Editing an antibody Fv against ribosomal protein uL23

An arginine projects from a helix near the C-terminus of the target, the large ribosomal subunit protein uL23 from Nitrososphaeria, beside a hydrophobic patch. The binder is an antibody Fv, with VH and VL each numbered sequentially. Residues without a chain label belong to the target. All structures and binding outcomes here are predicted, not measured.

Target: MSKEIDDNIHSIILRPYITEKTFNLIEKENKLTFIVADSASKKDVSEAIKTMYEGNVKEVNIFRTIQGKKAIIRFVKDDEARQLATRLGLV

Starting design: VH: EVQLEESGPELVRPGTSVKISCKASGYTFSFFAMGWVKQRPGHGFEWIGDILPFFDAITNNEKFRGKAILTADTSSSTAYMQLSSLTSEDSAVYFCARISLKQGTYAYWGQGTSVTVSS VL: DIVLTQAAFSNPVTLGASASISCRSSKSVVSLRGVTYLYWYLQKPGQSPQLLIYQLSNRQSGAPDRFSGSGSGTDFTLRISRVEAEDVGVYYCAQTLQLPFTFGGGTKLEIK

In silico complex, binder last:
Amino acid sequence: MSKEIDDNIHSIILRPYITEKTFNLIEKENKLTFIVADSASKKDVSEAIKTMYEGNVKEVNIFRTIQGKKAIIRFVKDDEARQLATRLGLV
Amino acid sequence: EVQLEESGPELVRPGTSVKISCKASGYTFSFFAMGWVKQRPGHGFEWIGDILPFFDAITNNEKFRGKAILTADTSSSTAYMQLSSLTSEDSAVYFCARISLKQGTYAYWGQGTSVTVSS
Amino acid sequence: DIVLTQAAFSNPVTLGASASISCRSSKSVVSLRGVTYLYWYLQKPGQSPQLLIYQLSNRQSGAPDRFSGSGSGTDFTLRISRVEAEDVGVYYCAQTLQLPFTFGGGTKLEIK
């Protein structure tokens, strides 16, 4: 059961993506950026992030780049992106 | 309920290594960072670092770079901390602690592992 | 590093009276979005730390309502109304605003 959930999340959320620009999104816009699976939809990403922790996703923007498909996730509660980033070791 | 059980006390010689385990239950192990904290009389608590198993993402306090190596085994829901090149300054109680995303800090703690480095 | 400073001992307090424990940080522990990453833990003799107050003033589930936290960006107070014998231990403030996470030196609550 937990292995299936973990495998499903791994099939969608691949890794956090941190640059100076995406770091500024965390601090200033309550947004966290991930590299996601090429097949992942906005809904897939939103559900995966909600499953990983208790926060609520406000919106997801997805776009493709040479580094892969990226998802920018904006959270409902203030500072939620920073709290998650801290737990991921990103700030 | 969330439970963290650490390995037993260690009595070790200087210059050796020790590996402390922290077995987790009551939650999905890979989704939450596991931290490690050192407690010595006169020095209070020192944060060593943490590991988020989902991404194999490790964050270390610079003071412990090269001293502590953090790993995790998702199949056994167990986090590990290896301390190397032990000196008397490494004699302490070491706690594992799980992050709580709601609170933004460590809300669940192991019972502590006493490490004594004797000359 | 953010240094958190506490006195090693509280003023001794009579059972049922109020106690206050202070914590001062060397830098603000408030994020750009206004969240205060200041925490209070109690370590009873022979036990692991237990979280009492999170993010300045929120009481952790299971913490008695006689514990309250307050303060500003660098000066913080844990207040214990109606002190009971079970409140004996060492109280630590902690911050998780920035890495490395840091703790105060601890304040031992004394009952006279």

At the start, VH Ile99 and VH Leu101 lie against that arginine, Arg87. VH phenylalanines cover the patch around Met52, and VL CDR1 meets Asp78 and Asp79.

Round 1 makes VH Phe32→Tyr and VL Tyr37→Gly, and predicted binding weakens. VH Phe32 only grazes Met52, whereas VL Tyr37 hydrogen-bonds to Asp79 and rests against Gln83. The variant has no reliable pose. Removing the VL side chain is the likelier cause.

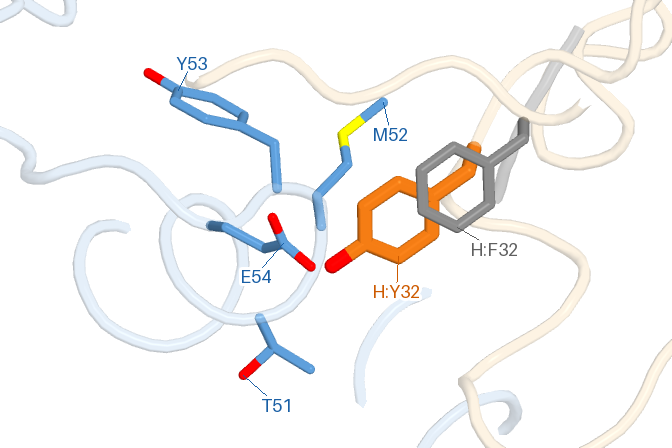
VH Phe32→Tyr near Met52 and Tyr53, with the old side chain gray, the new one orange and target residues blue. Only one of the repeated predictions is pictured each time, with dashes for its possible hydrogen bonds; the description keeps to bonds found in a majority of the models.

Round 2 introduces VH Leu52→Val and VH Ile99→Asp, and computed affinity increases greatly. VH Val52 keeps the leucine's contact with Leu88 and adds Arg87. VH Asp99 still lies against Arg87 but now forms a salt bridge, supplying a countercharge that isoleucine cannot. Either edit may contribute, and both enter the running best.

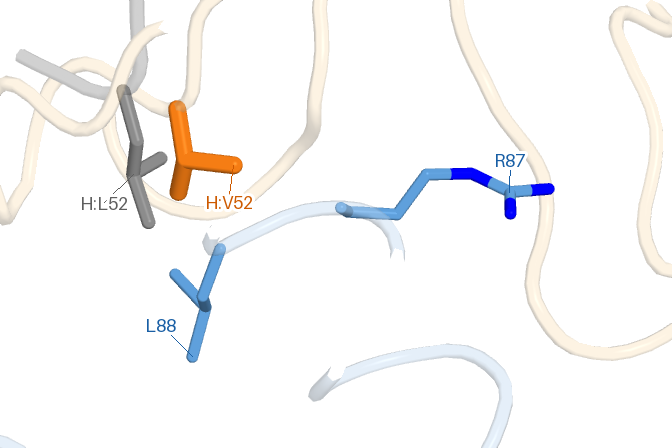
VH Leu52→Val beside Arg87 and Leu88.

Round 3 pairs VH Phe31→Tyr with VH Thr105→Ala, and the modelled interaction is much weaker. VH Tyr31 retains the contacts with Ile9, Thr51 and Met52 and adds a hydrogen bond to Asp6. VH Ala105 loses only a marginal touch on Arg87. These contacts do not explain the decline, and the edits are dropped.

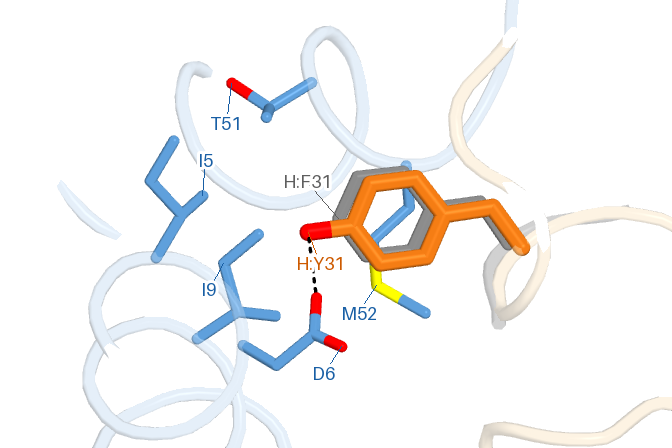
VH Phe31→Tyr among Asp6, Ile9, Thr51 and Met52.

In round 4, VH Ala57→Phe with VL Leu99→Gly is predicted to destabilize the complex severely. The original residues contact Leu88 and Thr86, respectively, and the variant yields no dependable pose. A ring may crowd the space that a methyl group fills, while glycine removes a packing surface.

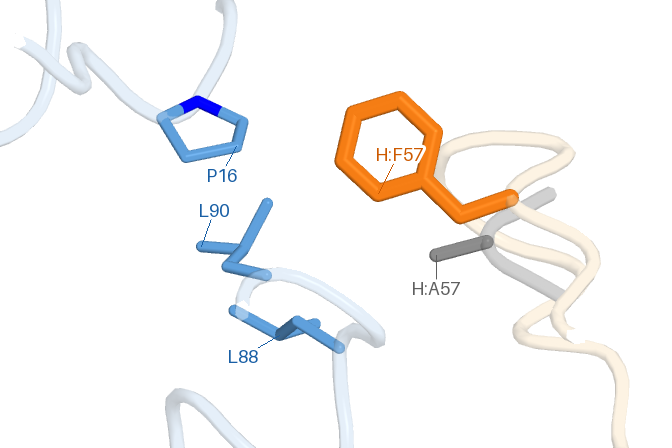
VH Ala57→Phe near Pro16, Leu88 and Leu90.

Incorporating VH Thr28→Gly and VL Ser31→Leu in round 5 is expected to reduce affinity sharply. VH Thr28 merely brushes Ser2, but VL Ser31 hydrogen-bonds to Asp79. No trustworthy pose emerges, plausibly because leucine offers that carboxylate no polar partner.

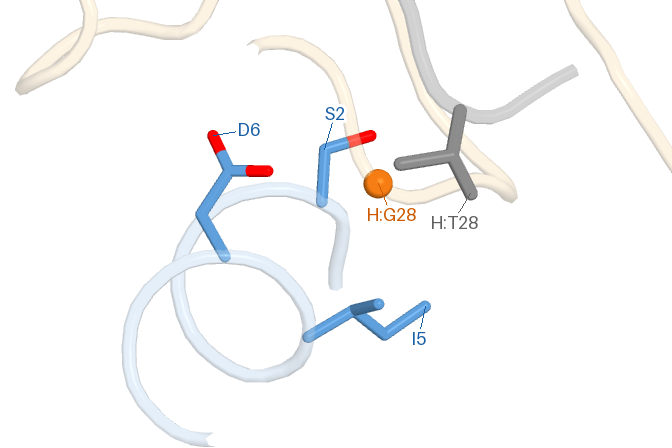
VH Thr28→Gly near Ser2, Ile5 and Asp6.

For round 6, the model suggests that VH Phe55→Asn with VL Phe101→Trp strongly hinders recognition. VH Phe55 nestles among Ile13, Arg15, Pro16, Phe34, Met52 and Leu88, and VL Phe101 rests on Thr86 and Arg87. The variant cannot be placed with confidence. Asparagine probably underfills a largely nonpolar pocket, and tryptophan may be too bulky for its site.

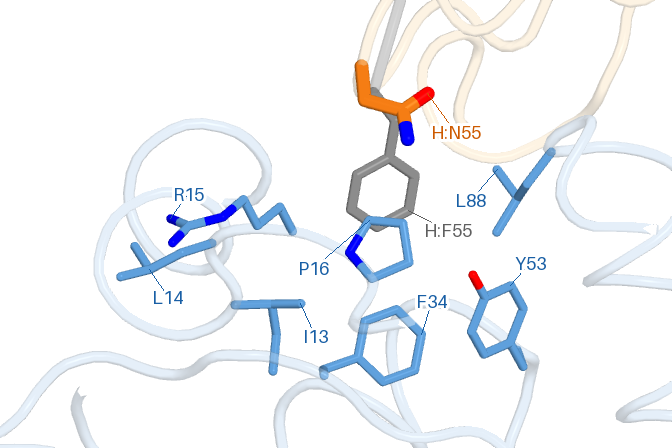
VH Phe55→Asn, overlaid on the earlier design's pose, near Ile13, Pro16, Phe34 and Leu88.

Round 7 makes VH Phe54→Ser and VL Phe101→Ile, and the predicted consequence is far weaker binding. VH Phe54 covers Ile9, His10, Ile13 and Met52, a surface that serine is too small to bury. The other edit takes the ring away from Thr86 and Arg87. With no reliable pose, neither effect can be singled out.

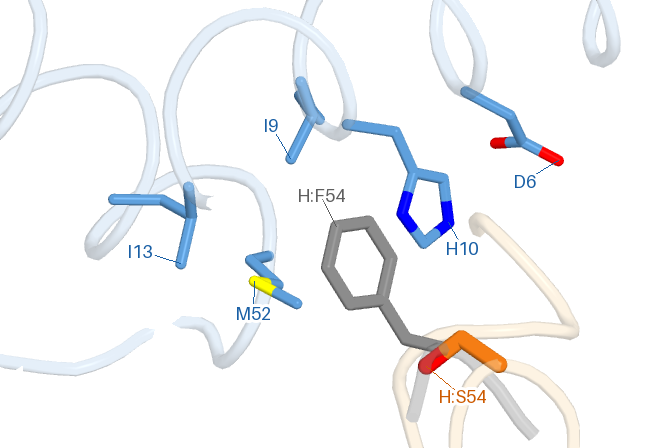
VH Phe54→Ser beside Ile9, His10, Ile13 and Met52.

In round 8, the computed affinity of the VH Lys102→Thr, VL Arg33→Leu variant decreases. VH Thr102 gains a backbone hydrogen bond to Lys77, which the lysine hardly reaches. VL Leu33 keeps contact with Asp79 but forfeits the arginine's salt bridge to Asp78 and its hydrogen bond to the Lys28 backbone. This acidic edge appears to prefer a positive charge.

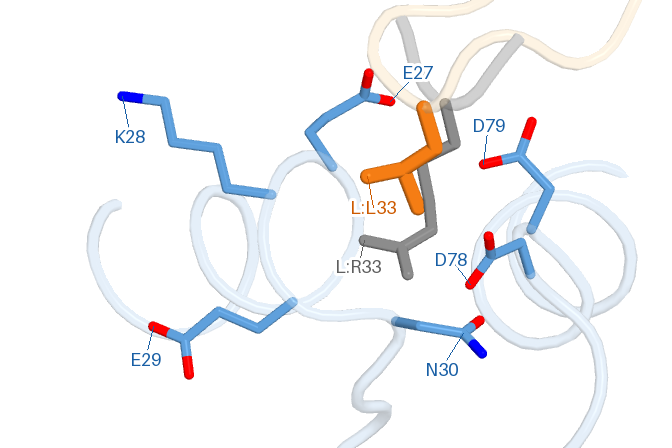
VL Arg33→Leu near Lys28, Asp78 and Asp79.

Round 9 combines VH Phe54→Asn and VH Phe55→Gly, and the modelled interaction is greatly weakened. Both rings leave the patch around Ile13 and Met52, and no credible pose remains. Asparagine and glycine presumably cannot replace so much hydrophobic surface.

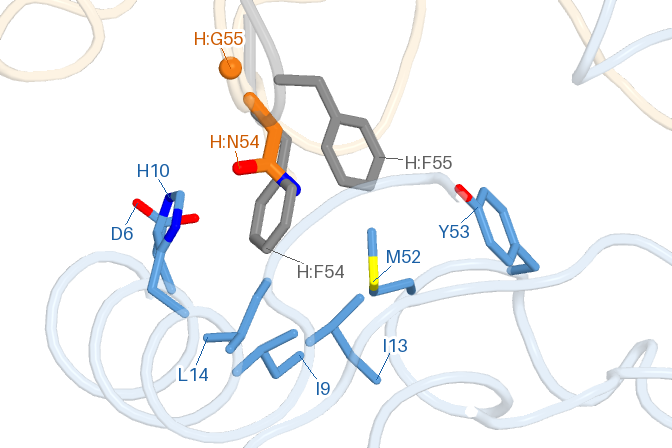
VH Phe54→Asn and VH Phe55→Gly, overlaid on the earlier design's pose, near Ile9, Ile13 and Met52.

In round 10, VH Lys102→Ser with VL Tyr37→Ser is predicted to stabilize the complex substantially. VH Ser102 hydrogen-bonds to Asn56, replacing a lysine that may be poorly suited to lying near Lys77. VL Ser37 exchanges the tyrosine's bonds to Asp79 and Gln83 for one to Arg82. VH Leu101 also leaves Tyr53 for Asn56 and Phe75, suggesting that the smaller residues let the loops settle differently. Unlike the glycine of round 1, VL Ser37 retains a hydroxyl. Both edits join the running best.

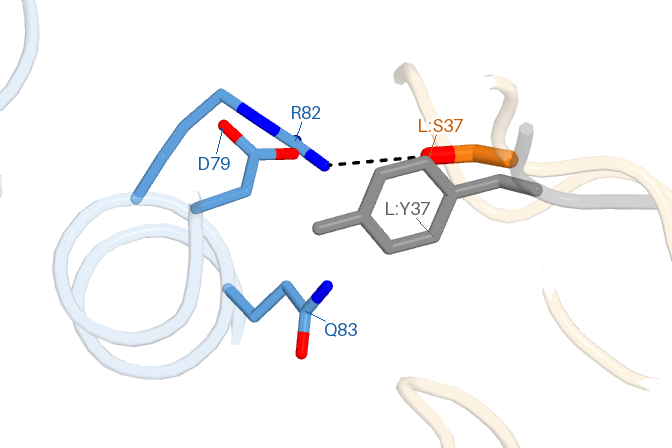
VL Tyr37→Ser beside Asp79, Arg82 and Gln83.

Incorporating VH Thr105→Ala and VL Thr96→Val in round 11 is expected to reduce affinity. Both positions only skim Arg87, before and after. Some contacts appear elsewhere, but VH Leu101 and VH Ser102 lose hold of Asn56, so the cost may be indirect. Neither edit is kept.

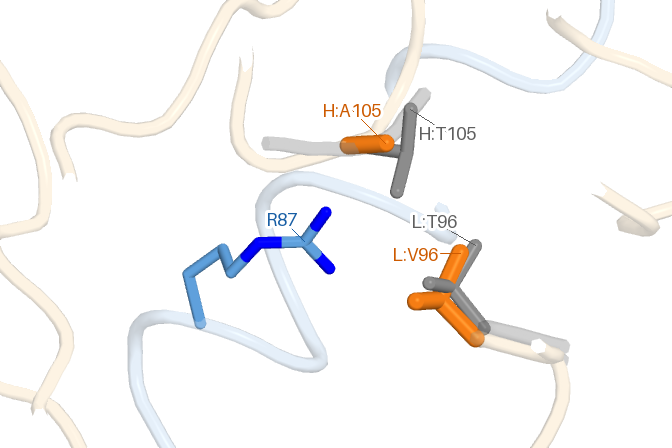
VL Thr96→Val and VH Thr105→Ala near Arg87.

For round 12, the model suggests that VH Phe31→Tyr with VH Phe32→Tyr leaves recognition about the same. VH Tyr31 holds Thr51 and Met52 but releases Met1 and Ile9, and VH position 32 has no stable contact either way. This tolerance casts suspicion on the accompanying edits in rounds 1 and 3, although the backgrounds differ. The running best stands.

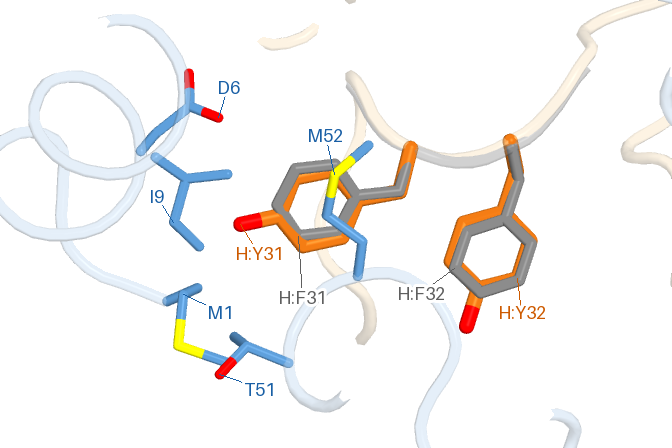
VH Phe31→Tyr and VH Phe32→Tyr near Ile9, Thr51 and Met52.

Round 13 applies the reversions VH Val52→Leu and VL Ser37→Tyr, and predicted binding weakens. VH Leu52 keeps Leu88 but loses Arg87, while VL Tyr37 returns from Arg82 to Asp79 and Gln83. VH CDR3 also loses Asn56 and Phe75, even though VH Ser102 remains. At least one of the two smaller residues therefore seems to matter, and both stay.

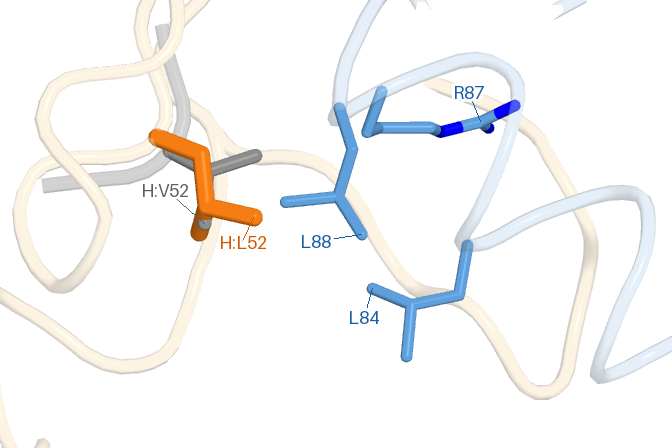
VH Val52→Leu beside Leu84, Arg87 and Leu88.

In round 14, the computed affinity of the VH Thr59→Tyr, VL Gln55→Ser variant falls steeply. VH Thr59 lightly touches Thr86, Arg87 and Gly89, and VL Gln55 grazes Gln83. The variant has no dependable pose. Such faint contacts explain little, though tyrosine may crowd the end of the helix.

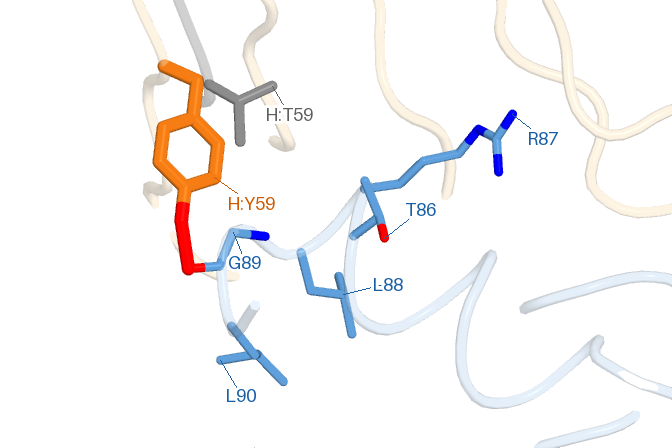
VH Thr59→Tyr near Thr86, Arg87 and Gly89.

Round 15 makes VH Asp50→Glu and VH Asp99→Glu, and the modelled interaction is far weaker. VH Asp50 sits at the fringe of Arg87, and VH Asp99 forms the salt bridge. Both charges are preserved, yet no reliable pose is found, implying that side-chain length matters at one or both positions.

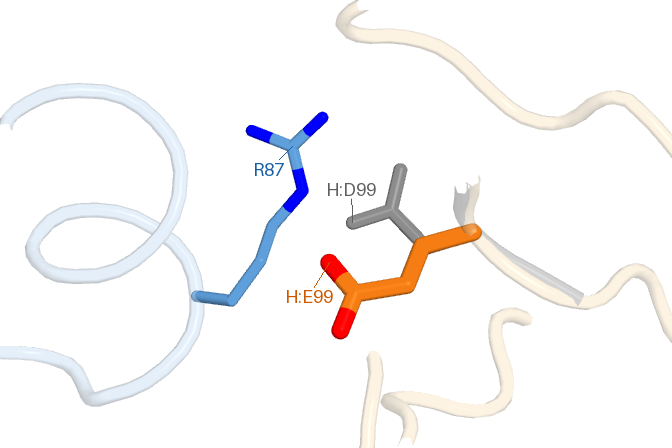
VH Asp99→Glu, overlaid on the earlier design's pose, beside Arg87.

In round 16, VH Phe31→Met with VH Leu101→Thr is predicted to destabilize the complex heavily. VH Phe31 lies on Met1, Ile9, Thr51 and Met52, while VH Leu101 fits among Asn56, Phe75, Glu80, Gln83 and Leu84. The variant's pose is uncertain. Methionine lacks the ring's flat face, and threonine is probably too short and polar to replace leucine.

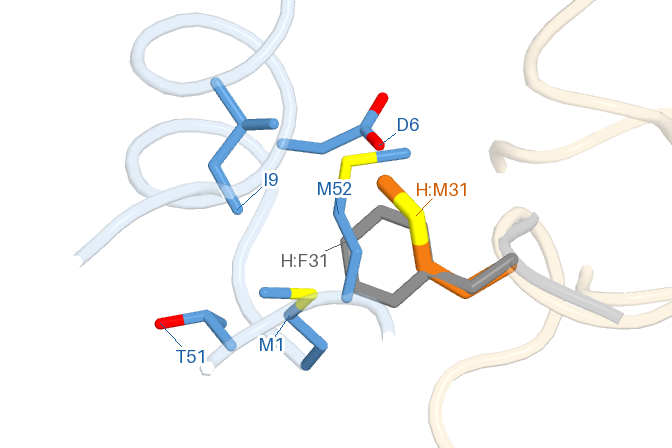
VH Phe31→Met, overlaid on the earlier design's pose, near Met1, Ile9, Thr51 and Met52.

Incorporating VH Asp50→Val and VH Phe54→Val in round 17 is expected to reduce affinity greatly. VH Val54 reaches only His10, giving up Ile9, Ile13 and Met52, which suggests that hydrophobicity without size is insufficient. VH Val50 still skims Arg87 but lacks a countercharge. New contacts elsewhere, including a salt bridge from VH Arg98 to Glu54, apparently fail to compensate.

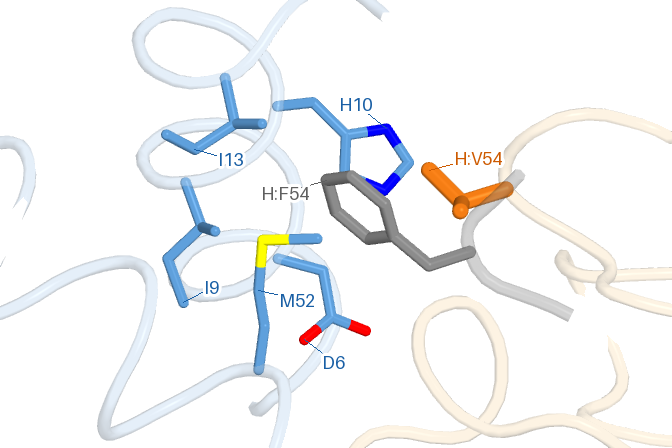
VH Phe54→Val beside Ile9, His10, Ile13 and Met52.

The best design overall comes from round 10 and carries VH Leu52→Val, VH Ile99→Asp, VH Lys102→Ser and VL Tyr37→Ser. It is predicted to bind far better than the starting design, with a confidently modelled interface.

Final design: VH: EVQLEESGPELVRPGTSVKISCKASGYTFSFFAMGWVKQRPGHGFEWIGDIVPFFDAITNNEKFRGKAILTADTSSSTAYMQLSSLTSEDSAVYFCARDSLSQGTYAYWGQGTSVTVSS VL: DIVLTQAAFSNPVTLGASASISCRSSKSVVSLRGVTSLYWYLQKPGQSPQLLIYQLSNRQSGAPDRFSGSGSGTDFTLRISRVEAEDVGVYYCAQTLQLPFTFGGGTKLEIK

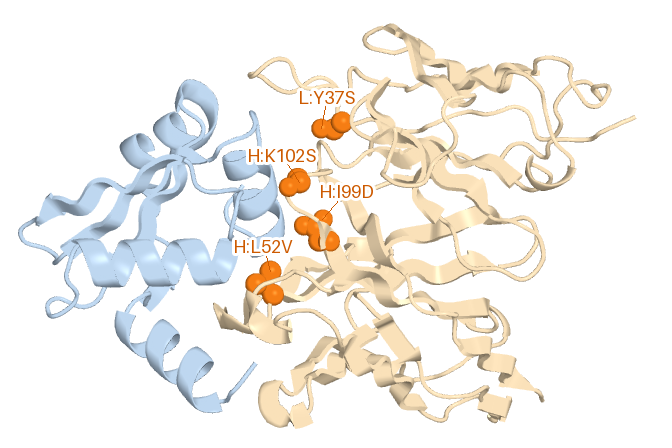
The final complex, with the target pale blue, the binder pale orange and side chains that differ from the start as orange spheres.

Because every round pairs two edits, preferences at single positions remain inferences. Around Arg87, the predictions favor aspartates at VH 50 and 99, compact residues at VH 52 and 57, and phenylalanine at VL 101. The patch around Met52 is best covered by phenylalanines at VH 54 and 55, with either phenylalanine or tyrosine at VH 31. Leucine at VH 101 suits the space by Phe75 and Leu84. At the polar edges, the favored partners are serines at VH 102, VL 31 and VL 37 for Asn56, Asp79 and Arg82, respectively, and arginine at VL 33 for Asp78.

The predictions argue against shrinking the central hydrophobic residues, lengthening the acids near Arg87, adding bulky rings beside the end of its helix, and placing leucine opposite Asp78 and Asp79.